The target was the type-1 glutamine amidotransferase domain of aminodeoxychorismate synthase from Streptomyces griseus: RTLLVDNYDSFTYNLFHYLSRANGREPEVIRNDDPAWRPGLLDAFDNVVLSPGPGTPHRPADFGLCARIAEEGRLPVLGVCLGHQGMALAHGARVGRAPEPRHGRTSAVRHDGTGLFEGLPQPLEVVRYHSLAVTELPPELEATAWSEDGVLMALRHRTLPLWGVQFHPESIGTQDGHRLLANFRDLTERHGRT

The starting binder was a nanobody of 124 residues: EVQLVESGGGLVRAGGSLRLSCAASLRSSDLYINWMGWFRQDPGKEREFVAAIVALGTRTSYPDSVKGRFTISKDNARNAVYLQMNNLKPEDTAVYYCAVEVWDDDDEDYYEYWGQGTQVTVSS

Backbone model:
Amino acid sequence: RTLLVDNYDSFTYNLFHYLSRANGREPEVIRNDDPAWRPGLLDAFDNVVLSPGPGTPHRPADFGLCARIAEEGRLPVLGVCLGHQGMALAHGARVGRAPEPRHGRTSAVRHDGTGLFEGLPQPLEVVRYHSLAVTELPPELEATAWSEDGVLMALRHRTLPLWGVQFHPESIGTQDGHRLLANFRDLTERHGRT
Amino acid sequence: EVQLVESGGGLVRAGGSLRLSCAASLRSSDLYINWMGWFRQDPGKEREFVAAIVALGTRTSYPDSVKGRFTISKDNARNAVYLQMNNLKPEDTAVYYCAVEVWDDDDEDYYEYWGQGTQVTVSS
Repeated sequence: RTLLVDNYDSFTYNLFHYLSRANGREPEVIRNDDPAWRPGLLDAFDNVVLSPGPGTPHRPADFGLCARIAEEGRLPVLGVCLGHQGMALAHGARVGRAPEPRHGRTSAVRHDGTGLFEGLPQPLEVVRYHSLAVTELPPELEATAWSEDGVLMALRHRTLPLWGVQFHPESIGTQDGHRLLANFRDLTERHGRT
Repeated sequence: EVQLVESGGGLVRAGGSLRLSCAASLRSSDLYINWMGWFRQDPGKEREFVAAIVALGTRTSYPDSVKGRFTISKDNARNAVYLQMNNLKPEDTAVYYCAVEVWDDDDEDYYEYWGQGTQVTVSS
């Protein structure tokens, strides 16, 4: 079971559908400011996905509940776009201006072939909707993918079950987006066995 | 565009405790704190990192020299940070500076601001 935390994303429906197909069941959705949220809510779920969203992860209201979830790492977490950036910030990374803003354009991404990227094409063509990017990583985070113009496009935590992608796997223009989400499901299953 | 107000320094005997406070005043709604922290400086030396806490989340950082004795905490509503210093040693004598890093959403860049410093003196 997946909890999808919605950062008020205009296209959360696409991510919802991609997760439904990958998992064979619909995710449960809450907003990043859900007043019913409590620490024990995560006990009912196997993993969490932090959605894209408008705004900036630097503004606490734009990231809301996602910050605590991303910091704690109690369950496998995938952060997408804003979710990726906020996850990085919560762990001490720096998020700043990308060299060139991208709004609906594709990029070739070189990746490490592991985890989220297991069995995916090299390079991977992805859709980007961002003007900000993760620019510096603390020792606890490691980069797992890069664009041709040197933008960090994916990360993972070295010890916690946390992954982030700057691009949009839920976009039709992203190559093998369904397989990436299936890989997150597989990582979740492996985490549960250990 | 950011003012830092520090307080809490003073004279204390070895083994004693002090609590430093620092509040940031942000003059624009486009500024967001990234982290706040404390540095200290002996005369003639470079500033030494003492403690920091991120604004988003609860991550803290300390050097080995103060780990276990100093605790940084925050009050996000007041844009304030506190340094609880326990089991103070003469080696902790220094001017302590509050520092903040802010993200300016208009410029899309980071800026650092520093306080005026507060003297902490630990007598043997």

Residues are numbered sequentially along each chain, without an antibody scheme. All structures and binding effects here were computed rather than measured, and may be mistaken.

The site spanned helices, strands and loops of the target. From the binder's CDR1, Y32 lay against target H58, R59 and P60. In CDR2, L56 met a largely nonpolar helical patch, T58 hydrogen-bonded to target E71, and the binder's own R59 reached target E140. CDR3 set W103 and Y110 by target H58 and the strand from R94 to R97, while its glutamates paired with that strand's arginines.

The first variant combined Y32->D and G57->W. Binder Y32 had rested on target H58, R59 and P60, while G57 in CDR2 only grazed E71. Computed binding went down sharply, and no reliable pose emerged. Trading an aromatic surface for a charge could have hurt, as could crowding a glycine's space with tryptophan.

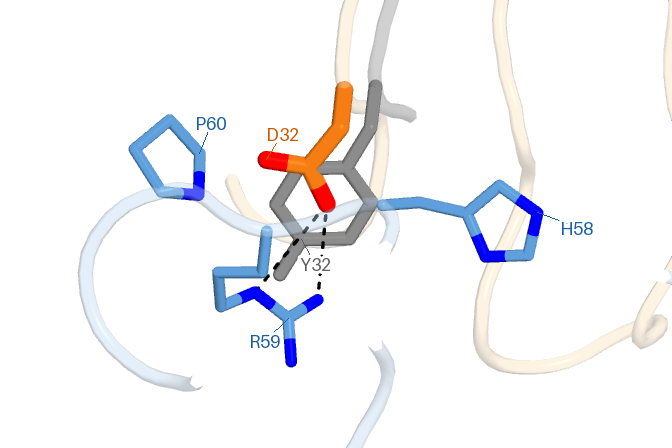
Y32->D beside target H58, R59 and P60, with the old side chain gray, the new one orange and target residues blue. Only one of the repeated predictions is pictured each time, with dashes for its possible hydrogen bonds; the text goes by what most predictions agree on, which may be fewer bonds.

Next, again on the starting design, came G57->M with D105->G. Both old residues had been marginal, G57 near target E71 and D105, in CDR3, near target T56. Predicted binding was weaker, and the binder could not be placed with confidence. Such faint contacts did not explain the loss, though removing or adding a glycine may have altered loop shape.

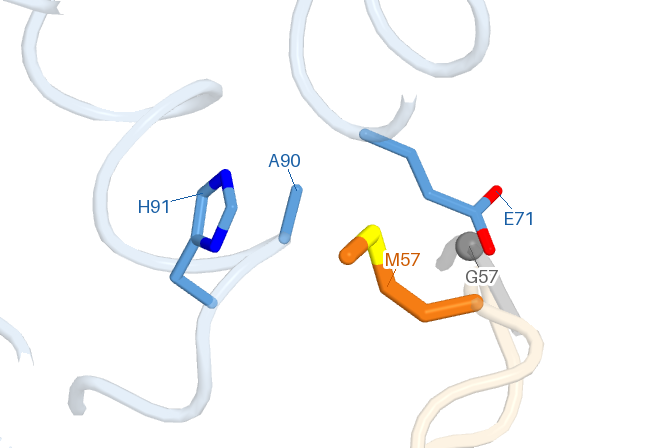
G57->M with target E71, A90 and H91.

E101->W and Y110->E both fell in CDR3. E101 had formed a salt bridge with target R94, and Y110 had lain against H58, R94 and V95, hydrogen-bonding to H58 and the V95 backbone. The result was a predicted loss, with no dependable pose. The missing charge pair, the missing ring or both may have been responsible.

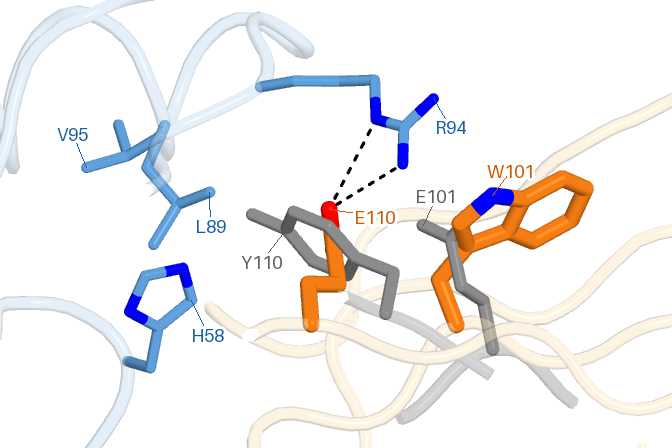
E101->W and Y110->E among target H58, L89, R94 and V95.

R59->Y changed the CDR2 arginine that had leaned on target H91, hydrogen-bonded to its backbone and formed a salt bridge with E140. The modelled interface improved, and this became the working design. The tyrosine lay against H91, G92 and E140 and hydrogen-bonded to E140, so its flat ring probably fitted this surface while keeping a polar link. Elsewhere, binder E108 exchanged its salt bridge with target R97 for simple packing.

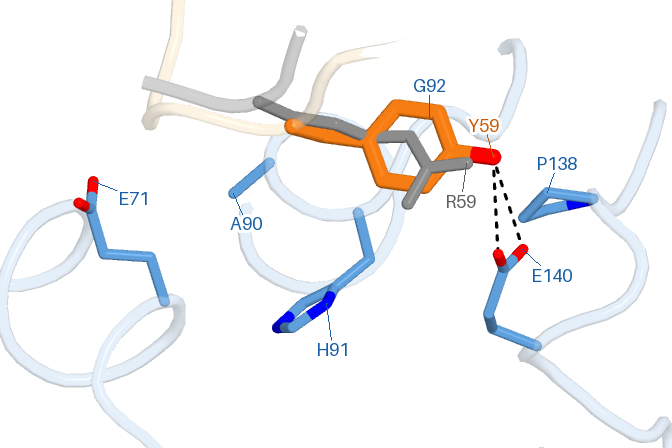
Binder R59->Y with target E71, A90, H91, G92, P138 and E140.

The following variant paired Y59->N with W103->N. Y59 had held those contacts with target H91, G92 and E140, and W103 in CDR3 had covered target H58, G96 and L132. Predicted binding was greatly reduced. No trustworthy pose remained, plausibly because small polar amides could not replace broad rings, but the two effects could not be separated here.

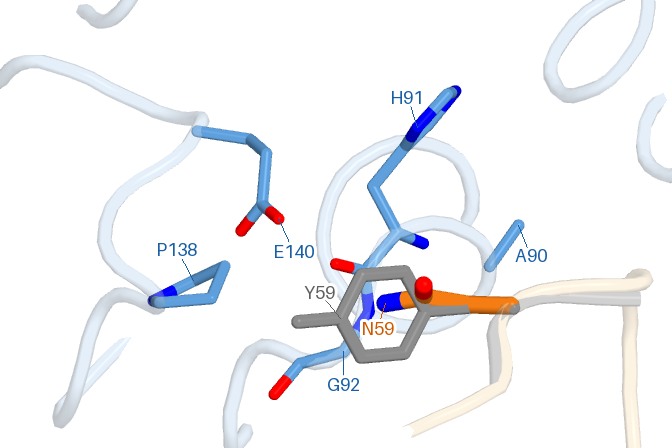
Y59->N, laid onto the earlier design's pose, near target H91, G92 and E140.

Y59->F removed only the hydroxyl of the tyrosine that had hydrogen-bonded to target E140. Computed binding went down. The phenylalanine still touched H91, G92 and E140, but the hydrogen bond was gone, suggesting that tyrosine's polar tip contributed beyond its ring.

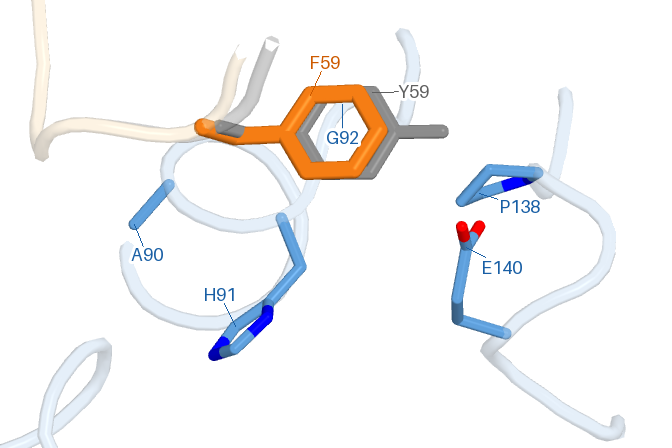
Y59->F facing target H91, G92 and E140.

Y59->D and Y110->R then put charges in place of two tyrosines, one that had met target H91, G92 and E140, and one that had met H58, R94 and V95. A large predicted loss followed, leaving the pose uncertain. Repulsion was a reasonable explanation, since the aspartate would have faced target E140 and the arginine target R94.

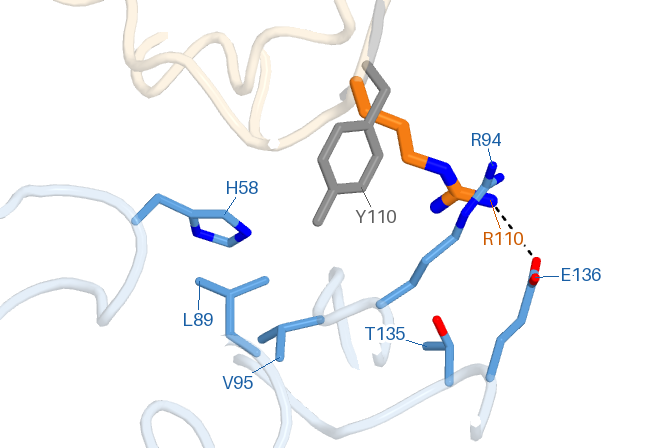
Y110->R with target H58, L89, R94, V95, T135 and E136.

Y59->E and Y110->F edited the same pair, whose hydrogen bonds had gone to target E140 and to H58 and V95, respectively. Predicted binding was much weaker, and no convincing placement was found. An acid beside E140 was again a suspect, although the loss of the Y110 hydroxyl could have contributed.

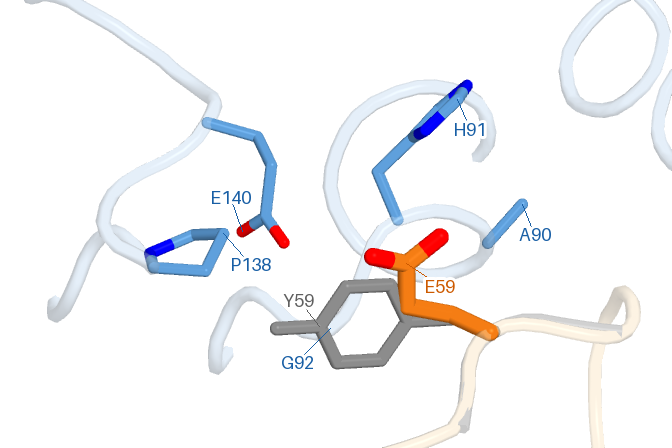
Y59->E near target H91, G92, P138 and E140.

Another variant joined Y32->I to Y110->F. Both tyrosines had touched target H58, with Y32 extending over R59 and P60, and Y110 over R94 and V95. The modelled interface deteriorated. I32 kept H58 and R59 but lost P60, and F110 retained only R94, although binder S29 gained a backbone hydrogen bond to target R59. Thinner contact around the H58 loop was a likely cause, and either edit could have mattered.

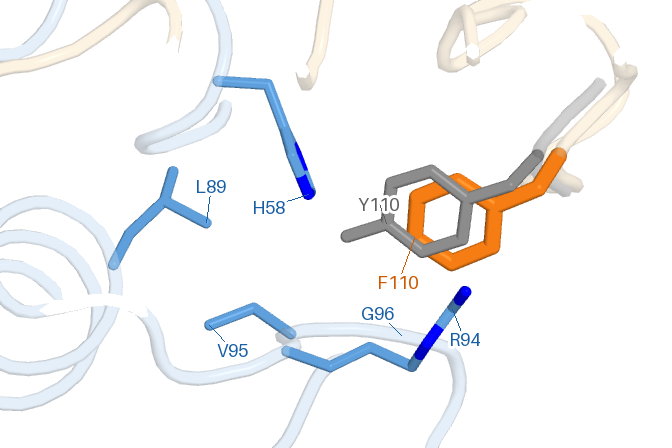
Y110->F beside target H58, L89, R94, V95 and G96.

W103->N was then made alone, replacing the tryptophan that had spanned target H58, G96 and L132. Computed binding fell steeply, with no reliable pose. This edit was thus sufficient for a large loss, probably because asparagine could not bridge the target's loop and strands as the indole ring had. It could also have accounted for the earlier result with Y59->N.

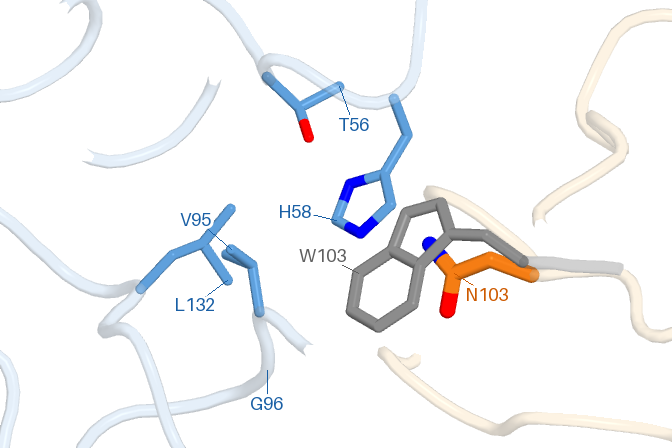
W103->N, laid onto the earlier design's pose, with target H58, G96 and L132.

L56->I and G57->S changed neighbors in CDR2. In the working design, L56 had contacted target F63, A67, G86 and L89, while G57 only brushed E71 and A90. Predicted binding was stronger, and both edits joined Y59 in the working design. I56 sat against L89 and A90, while S57 touched E71 and A90 and hydrogen-bonded to the A90 backbone. A small polar residue may have used an available backbone partner without crowding the helices, though neither edit was tested alone.

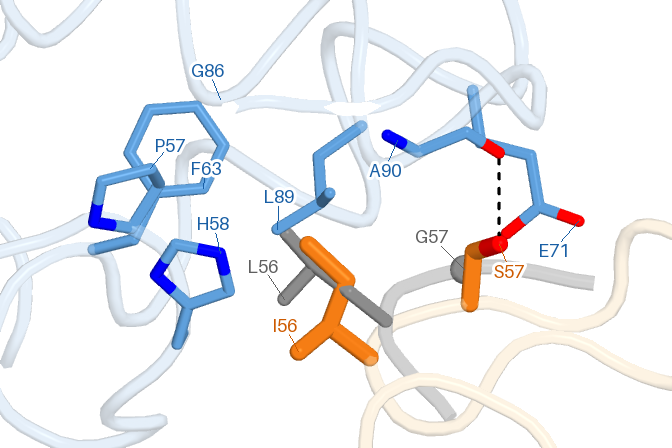
L56->I and G57->S with target F63, E71, G86, L89 and A90.

V54->I came together with W103->Y. V54 in CDR2 had scarcely reached target L89 and G92, whereas W103 had rested on H58, G96 and L132. Predicted binding was reduced. I54 now met G92, but Y103 kept only H58, and binder E108 gained contact with target L132 while losing its backbone hydrogen bond to R97. As with asparagine, the likeliest reading was that position 103 needed tryptophan's reach, though I54 might have shared the cost.

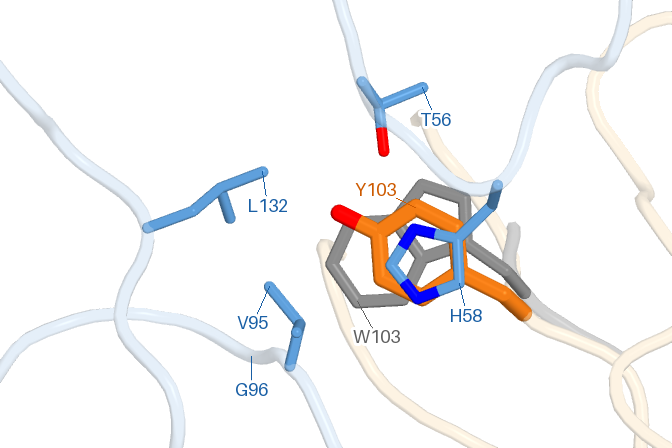
W103->Y among target T56, H58, V95, G96 and L132.

The next pair was S57->I and D107->L. S57 had nestled against target E71 and A90, bonding to the latter's backbone, and D107 in CDR3 had made a backbone hydrogen bond to target R97. The predicted loss was large, and the pose was unresolved. Isoleucine could have been too bulky and offered no hydroxyl, while leucine removed a negative charge near an arginine.

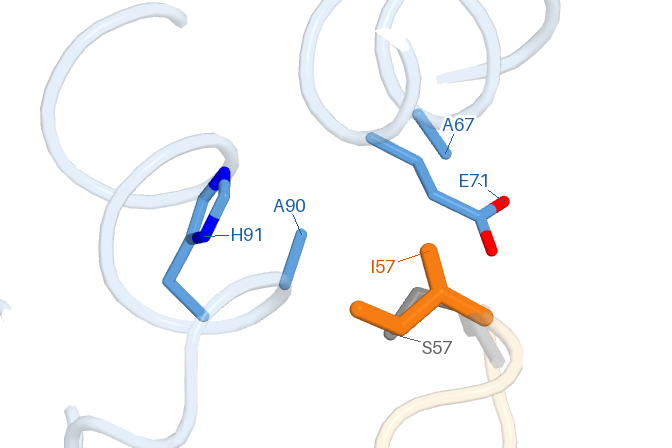
S57->I with target A67, E71, A90 and H91.

Y110->F was then combined with E112->K. Y110 had packed against target H58, R94 and V95, with hydrogen bonds to H58 and the V95 backbone, while E112 in CDR3 had no lasting target contact. Computed binding went up, and the working design took both edits. F110 touched R94 and V95 without those hydrogen bonds, and K112 made no stable contact either. The contacts did not explain the gain; an indirect effect of charge or loop shape was possible.

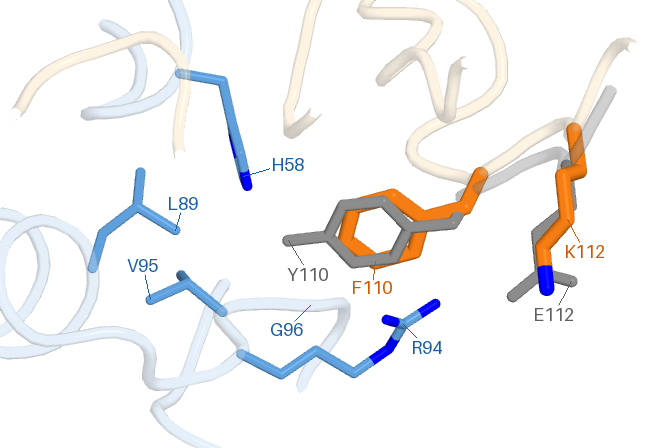
Y110->F and E112->K, shown with target H58, L89, R94, V95 and G96.

D105->Q replaced a CDR3 aspartate that by now formed a salt bridge with target R59. Predicted binding was essentially unchanged, so the working design kept D105. The glutamine lay against target T56, and binder Y32 lost touch with P60. The new contact may have roughly offset those lost.

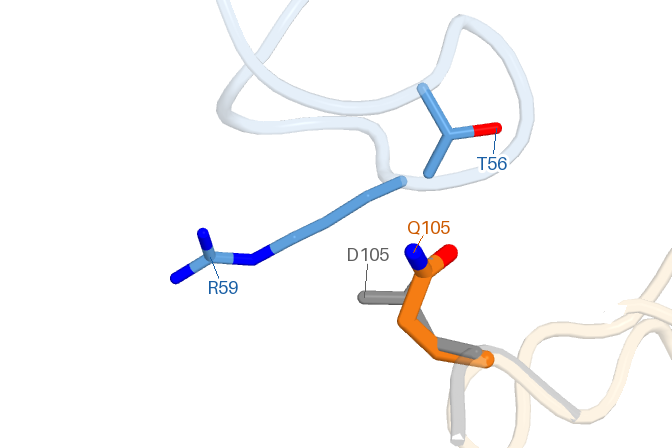
D105->Q near target T56 and R59.

The best design overall carried L56->I, G57->S, R59->Y, Y110->F and E112->K. Its predicted binding was far stronger than the starting design's, and its interface was modelled with moderate confidence.

Its sequence was: EVQLVESGGGLVRAGGSLRLSCAASLRSSDLYINWMGWFRQDPGKEREFVAAIVAISTYTSYPDSVKGRFTISKDNARNAVYLQMNNLKPEDTAVYYCAVEVWDDDDEDFYKYWGQGTQVTVSS

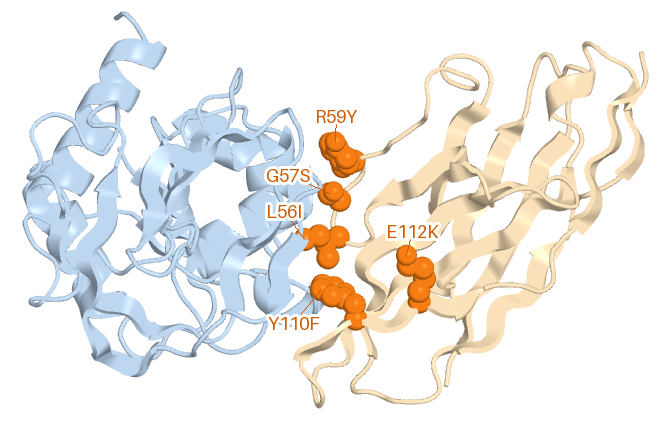
The whole final complex, with the target pale blue, the binder pale orange and side chains that differ from the start as orange spheres.

Taken together, the predictions favored aromatic contacts supported by well-placed polar groups. The clearest preferences, each isolated by single edits, were for tryptophan at binder position 103, spanning target H58, G96 and L132, and tyrosine at 59, with its ring on target H91 and G92 and its hydroxyl toward E140. Paired edits pointed more tentatively to tyrosine at 32, isoleucine at 56 beside a small hydrogen-bonding serine at 57, and a ring at 110, where phenylalanine served well in company with K112. The best model also kept binder T58 against target E71, E101 paired with target R94, and backbone hydrogen bonds from D107 and E108 to target R97.

The predictions argued against shrinking W103 or removing the Y59 hydroxyl. With less certainty, because other edits accompanied them, they also disfavored bulky residues at 57, acids at 32 or 59, either charge at 110, and hydrophobic replacements for the acids at 101 and 107.